# Designing a nanobody against UPF0342 protein HF992_08010

The target is UPF0342 protein HF992_08010 from Streptococcus: MSENIYDLANHLERAIRKLPEYEAVASAKKEIEQNPEAATLFKEYTDFQAELQGLMQTGQLPSQDLQDRMKELSQRLEANAIVSNYLVKQQQLSVYLSDIERIVFKPLQDLI

The starting nanobody, numbered sequentially rather than by an antibody scheme: QVKLEESGGGLVQAGGSLRLSCAASGSISSYNFMGWFRQAPGKEREFVADIKKNGLSAYYADSVKGRFTIYRDNYKNTVYLQMNSLKPEDTAVYYCNALPQFELPLYWGQGTQVTVSS

A model of the two together, with the target as the first chain:
Amino acid sequence: MSENIYDLANHLERAIRKLPEYEAVASAKKEIEQNPEAATLFKEYTDFQAELQGLMQTGQLPSQDLQDRMKELSQRLEANAIVSNYLVKQQQLSVYLSDIERIVFKPLQDLI
Amino acid sequence: QVKLEESGGGLVQAGGSLRLSCAASGSISSYNFMGWFRQAPGKEREFVADIKKNGLSAYYADSVKGRFTIYRDNYKNTVYLQMNSLKPEDTAVYYCNALPQFELPLYWGQGTQVTVSS
Repeated sequence: MSENIYDLANHLERAIRKLPEYEAVASAKKEIEQNPEAATLFKEYTDFQAELQGLMQTGQLPSQDLQDRMKELSQRLEANAIVSNYLVKQQQLSVYLSDIERIVFKPLQDLI
Repeated sequence: QVKLEESGGGLVQAGGSLRLSCAASGSISSYNFMGWFRQAPGKEREFVADIKKNGLSAYYADSVKGRFTIYRDNYKNTVYLQMNSLKPEDTAVYYCNALPQFELPLYWGQGTQVTVSS
């Protein structure tokens, strides 16, 4: 075997792309892209999540207005079957990738 | 539903160290970031540190840089704050927070008291 660590990493990347969980997320994303209402809502979700992450890293607490916007958007996400399905599939994939991540980073964890 | 439980607070003399822990329990297994804020009596809650999912991208408030270290264990969904060279000014209730990767609610713990005596 003459494969180096980067060849092994590329093999893992390809194997991840073949997971049923990966394919489920990819399919759900295409459904969002094919539905204008879902696509708009998904953009609102991603924009809001980026806003929240940026706010927290500047040391600011979410205002009451921001918290109210969060609740309203969450209710709309739950009500949209296409977007909520995508988010559920992403959570399922993340559980699987979490196990792979643990294995891959165990050598680093042993040195910390 | 998610529950954040902090631990590790207490009374310590200036110059001492404490390690805070915050474990996330519930149905969510992946968090985009986890972090810490603190609130001293009569003051607004302020940012201390956070760390992204990769466990390497950490950010710190200037007031704690070089003294505090944040790290996380994604398998346990737990974030830690190692606090060294503690000063009386670090006295506060320390709150854990977490943002799930695929949900919007930002979750907060109920806080753990850290008291640094001079």

All structures and binding effects described here are computed, not measured.

## CDR3 and the CDR1 aromatic residue

Q: The binder's Glu103, in CDR3, forms a backbone hydrogen bond with target Gln49. What does aspartate in place of Glu103 do?

A: The score is essentially unchanged, so the starting design remains the current lead. Asp103 keeps the bond, which probably depends little on side-chain length.

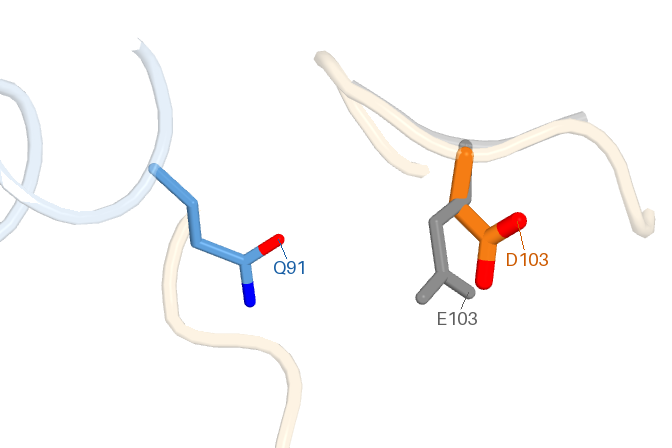
Aspartate in place of Glu103 near target Gln91, with the old side chain gray, the new one orange and target residues blue. Each close-up shows one of several predicted models, with close polar atoms joined by dashes; the text goes by what most predictions agree on, which may be fewer bonds.

Q: Binder Phe102 rests against target Gln90 and Gln91. How does tryptophan in place of Phe102 fare?

A: The edit is computed to be neutral and is not kept. Trp102 retains both contacts and adds hydrogen bonds with target Gln91 and Ser94, perhaps worth little where water can compete.

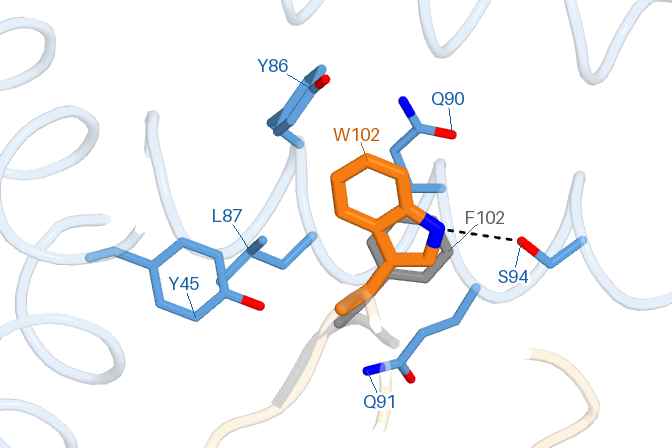
Tryptophan in place of Phe102, with target Gln90, Gln91 and Ser94.

Q: In CDR1, Phe33 lies against target Gln53 and Met56. What follows from glycine in place of Phe33?

A: The mutant is inferior by the score, with no reliable pose. Removing the ring probably leaves a gap over target Met56 and loosens the binder's loop.

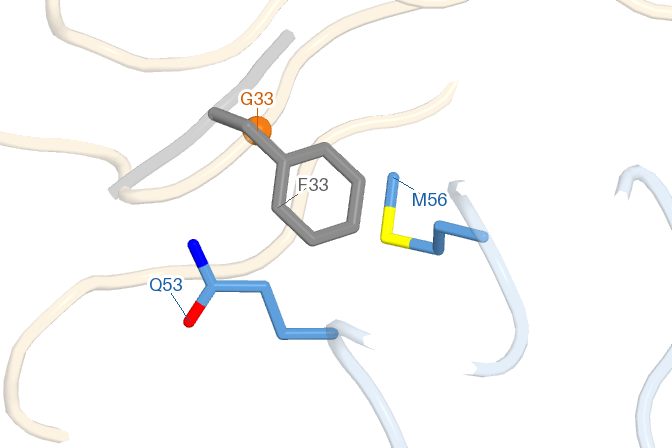
Glycine in place of Phe33, with target Gln53 and Met56.

Q: What about methionine in place of Phe102, the binder's ring beside target Gln90 and Gln91?

A: This edit is computed to be unfavorable, and the binder's placement becomes uncertain. A slender, flexible chain may anchor the loop less well than either ring.

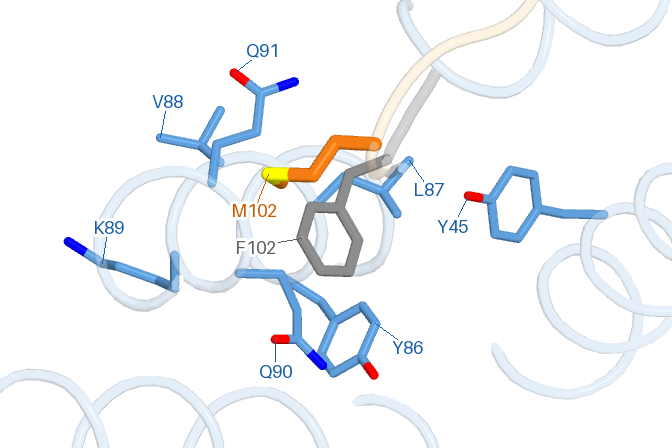
Methionine in place of Phe102, overlaid near target Leu87, Gln90 and Gln91.

## CDR3 alongside the other loops

Q: Binder Lys53, in CDR2, forms a salt bridge with target Glu101, while Phe102 and Glu103 meet the target's glutamines. What happens with isoleucine in place of Lys53, leucine in place of Phe102 and proline in place of Glu103?

A: The modelled interaction gets much stronger, and this mutant becomes the current lead. Ile53 has no consistent partner, Leu102 sits against target Leu77 and Leu87, and Pro103 grazes target Ser74 and Glu78. Binder Ser29 and Ser30 also gain contacts. Leucine may suit its nonpolar neighbors while proline stiffens the loop, but no single edit can take the credit.

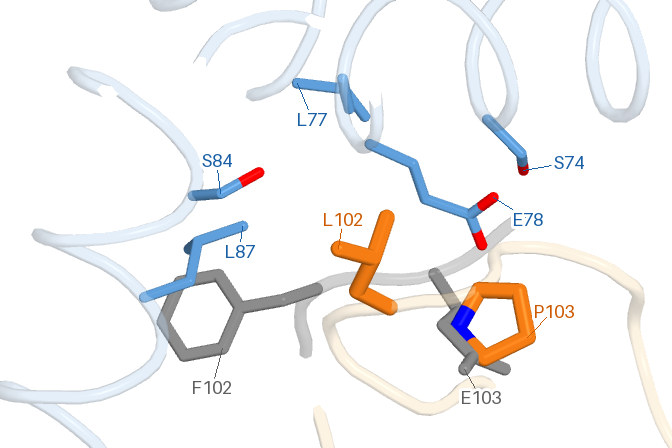
Leucine in place of Phe102 and proline in place of Glu103, overlaid near target Ser74, Leu77, Glu78 and Leu87.

Q: Binder Phe33 now covers target Leu52, Gln53 and Met56. Binder Gln101 has a backbone hydrogen bond with target Tyr45, and Leu102 meets the two target leucines. How do glutamine in place of Phe33, methionine in place of Gln101 and methionine in place of Leu102 perform?

A: They are computed to be highly unfavorable, and no dependable pose emerges. The result echoes the earlier single edits at binder positions 33 and 102, though blame cannot be divided.

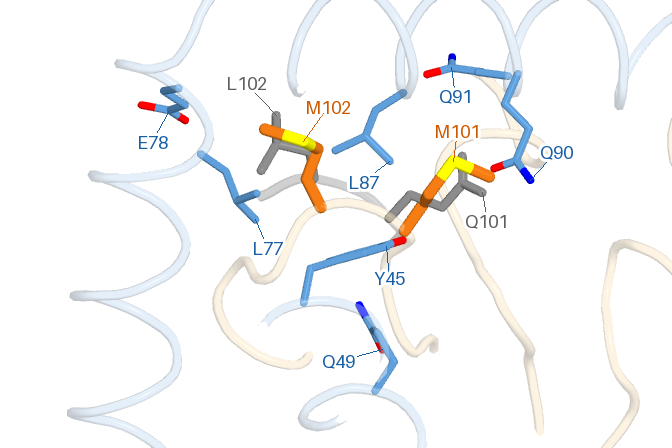
Methionine in place of both Gln101 and Leu102, with target Tyr45, Leu77 and Leu87.

Q: Binder Asp50, in CDR2, hydrogen-bonds to target Gln53 and Gln57. In CDR3, Leu104 nestles among target Tyr45, Phe48, Leu73 and Leu77, and Leu106 touches target Met56 and Pro62. What comes of tyrosine in place of Asp50, isoleucine in place of Leu104 and valine in place of Leu106?

A: The mutant is far inferior by the score and cannot be placed reliably. Tyrosine may crowd the glutamines, and side chains that branch close to the backbone may fit the leucine sites poorly.

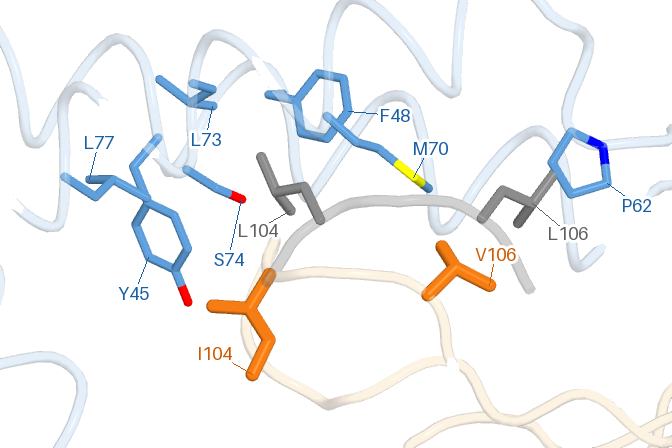
Isoleucine in place of Leu104 and valine in place of Leu106, with target Tyr45, Phe48, Pro62, Leu73 and Leu77.

Q: With binder Asp50 bonded to those glutamines and Leu106 on target Met56 and Pro62, what do tyrosine in place of Asp50 and lysine in place of Leu106 do?

A: The modelled interaction gets much weaker, again without a trustworthy pose. Tyrosine is a shared suspect, but putting a charge on a nonpolar patch could also be costly.

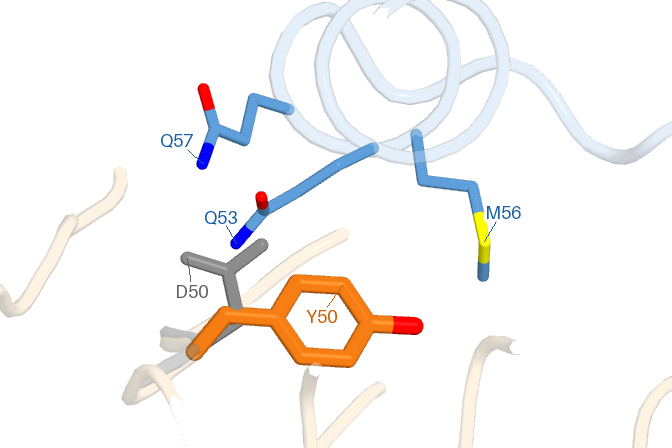
Tyrosine in place of Asp50, overlaid near target Gln53, Met56 and Gln57.

## CDR1, CDR2 and binder position 103

Q: In CDR1, Ser29 contacts target Ser94 and Val95 and hydrogen-bonds to target Ser98. What is the effect of alanine in place of Ser29?

A: The mutant is superior by the score and becomes the current lead. Ala29 keeps the first two contacts but loses the hydrogen bond, while binder Gln101 gains contact with target Leu87. A methyl group may suit the neighboring valine better than a hydroxyl does.

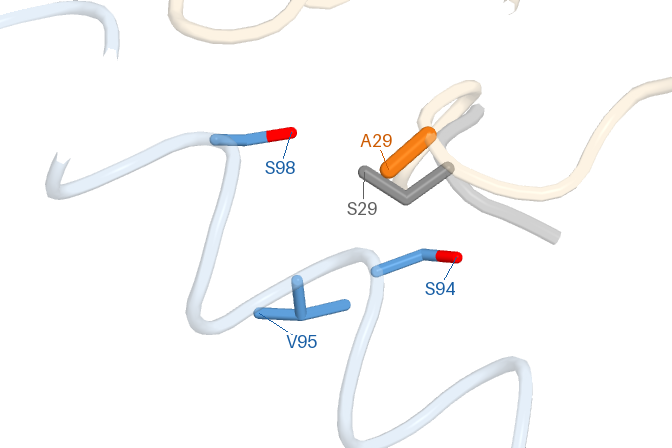
Alanine in place of Ser29, with target Ser94, Val95 and Ser98.

Q: Binder Ala29 touches target Ser94 and Val95, and Pro103 skims target Ser74 and Glu78. How does asparagine in place of both Ala29 and Pro103 fare?

A: The pair is computed to be strongly unfavorable. Asn29 restores the bond to target Ser98 and Asn103 brushes target Ser74, but binder Phe33 loses target Leu52 and Met56. The regained bond apparently cannot offset the lost packing or a looser loop.

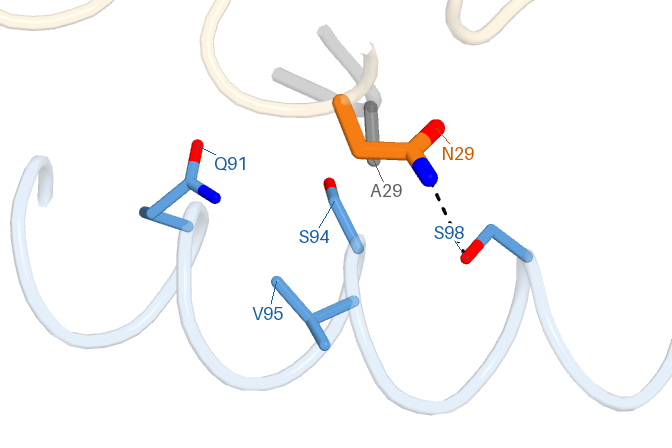
Asparagine in place of Ala29, with target Ser94, Val95 and Ser98.

Q: Binder Asp50 bonds to the two target glutamines, Ile51 has no regular partner, and Pro103 touches the target only lightly. What results from leucine in place of Asp50, tyrosine in place of Ile51 and serine in place of Pro103?

A: The modelled interaction gets far weaker, and the pose is unresolved. Leucine cannot supply aspartate's hydrogen bonds, and the other edits may disturb the loops' shapes.

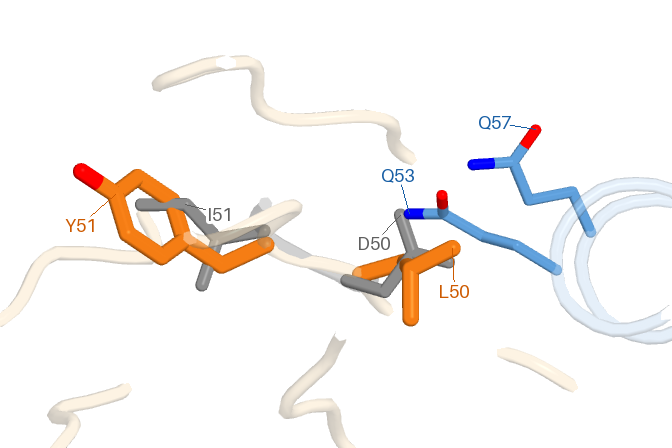
Leucine in place of Asp50 and tyrosine in place of Ile51, overlaid near target Gln53 and Gln57.

Q: In CDR2, Asn54 just reaches target Ser94. What does isoleucine in place of Asn54 do?

A: The edit is computed to be favorable and joins the current lead. Ile54 only grazes target Gln90 and Ser94, and binder Gln101 loses a hydrogen bond to target Gln90. These contacts do not explain the gain.

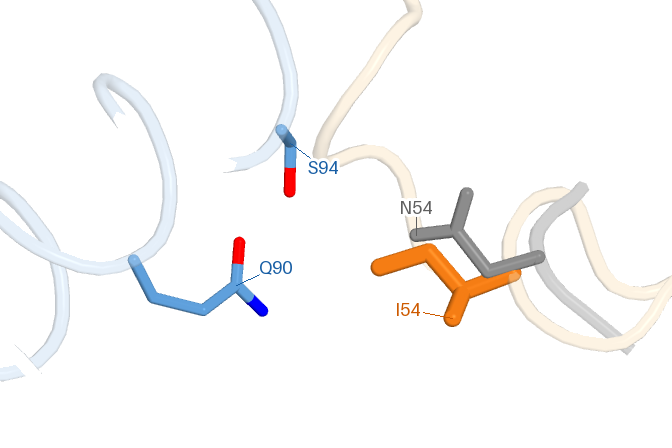
Isoleucine in place of Asn54, with target Gln90 and Ser94.

Q: Binder Ser27, in CDR1, brushes target Val95, as Pro103 does target Ser74 and Glu78. What about asparagine in place of Ser27 and valine in place of Pro103?

A: By the score, the mutant is far inferior. Asn27 settles against target Val95, and Val103 against target Tyr45, Phe48 and Leu77, where binder Leu104 sits in the current lead. Binder Gln101 and Leu102 lose contacts, suggesting that CDR3 shifts without its proline.

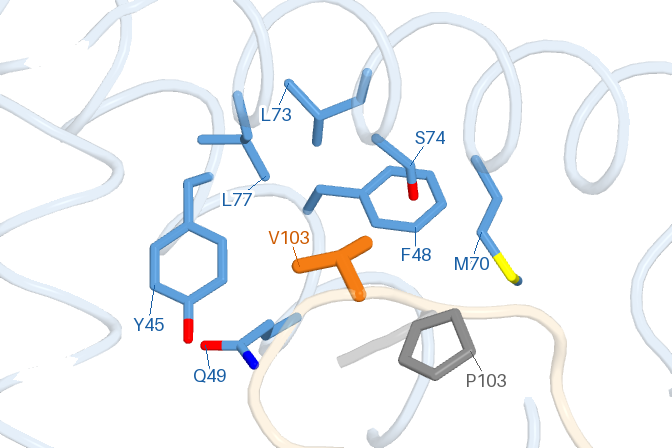
Valine in place of Pro103, overlaid near target Tyr45, Phe48, Ser74 and Leu77.

## CDR3 and the target's nonpolar patches

Q: Binder Gln101 hydrogen-bonds with target Tyr45 and the backbone of target Leu87, while Pro105 skims target Met70. How do arginine in place of Gln101 and glutamate in place of Pro105 perform?

A: The modelled interaction gets stronger, and both edits enter the current lead. Arg101 keeps only the backbone bond with Tyr45, and Glu105 stays marginal. Binder Leu104 gains packing against target Ser74, and Leu106 against target Met70, so the benefit may lie in how the loop settles.

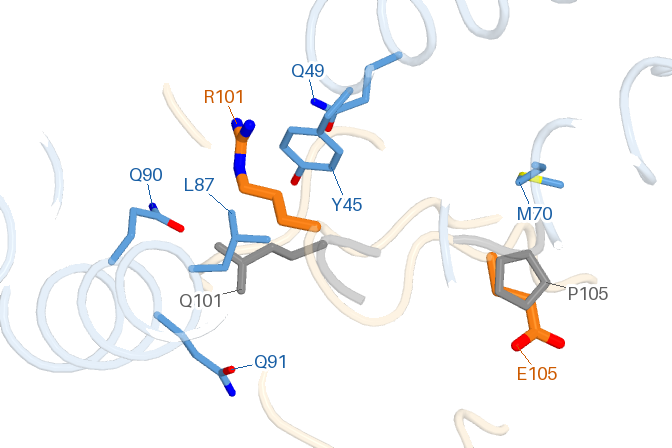
Arginine in place of Gln101 and glutamate in place of Pro105, with target Tyr45, Met70 and Leu87.

Q: Binder Asp50 bonds to target Gln53 and Gln57, Leu99 touches target Gln49 and Leu52, and Leu104 fills its largely nonpolar site. What follows from asparagine in place of Asp50, isoleucine in place of Leu99 and tyrosine in place of Leu104?

A: The combination is computed to be unfavorable. Asn50 bonds only to target Gln53, Ile99 moves to target Met70, and Tyr104 gains target Gln49 but loses Leu77. Binder Phe33 also loses its contacts, perhaps because the larger ring displaces the binder.

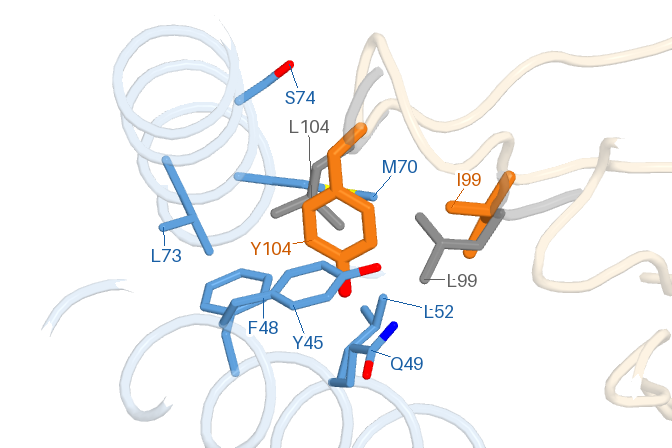
Tyrosine in place of Leu104 and isoleucine in place of Leu99, with target Tyr45, Phe48, Leu52 and Met70.

Q: Binder Leu106 lies against target Met56, Pro62 and Met70. What does alanine in place of Leu106 do?

A: The modelled interaction gets much weaker. Ala106 scarcely reaches the methionines, and binder Asn32 and Asp50 each lose a hydrogen bond. Leucine's nonpolar bulk probably holds this region together.

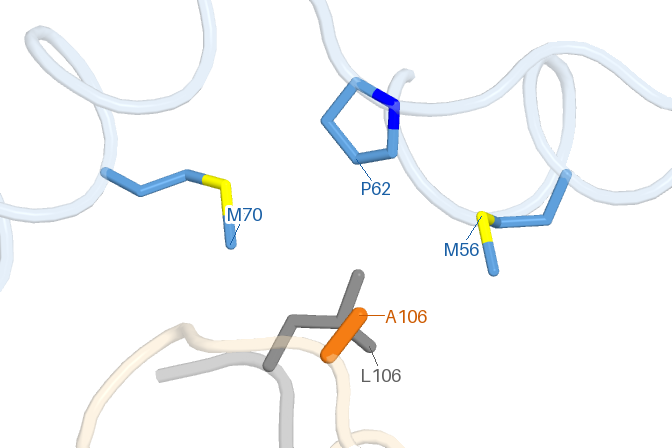
Alanine in place of Leu106, with target Met56, Pro62 and Met70.

## What this target wants from a binder

The best design carries Ala29, Ile53, Ile54, Arg101, Leu102, Pro103 and Glu105. It is far superior to the start by the score, and its interface is confidently predicted: QVKLEESGGGLVQAGGSLRLSCAASGSIASYNFMGWFRQAPGKEREFVADIKIIGLSAYYADSVKGRFTIYRDNYKNTVYLQMNSLKPEDTAVYYCNALPRLPLELYWGQGTQVTVSS

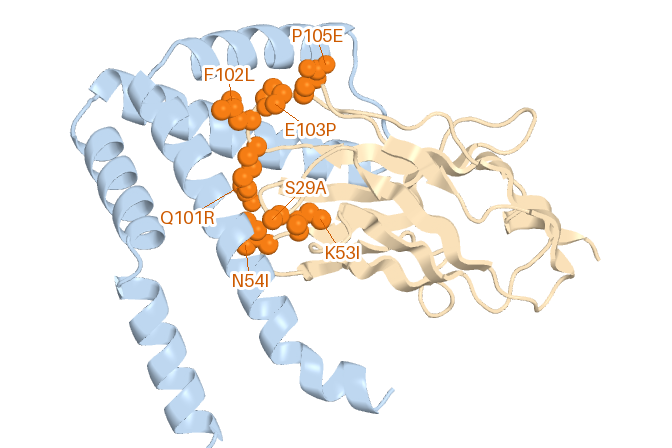
The final complex, with the target pale blue, the binder pale orange and side chains that differ from the start as orange spheres.

The predictions favor substantial nonpolar side chains at the center. Binder Phe33 and Leu106 flank target Met56, as do framework Phe37, Phe47 and Trp108, which remain untested. Binder Leu104 fills the site around target Tyr45, Phe48 and Leu73, while Leu102 meets target Leu87.

The predictions also favor keeping binder Asp50 for the target's Gln53 and Gln57, and Pro103 for loop shape, although both are only ever replaced alongside other edits. At the edge, they prefer alanine at binder position 29 and isoleucine at 54.

They argue against stripping back the side chains at binder positions 33 and 106, against methionine at 102, and against assuming that an extra hydrogen bond will help.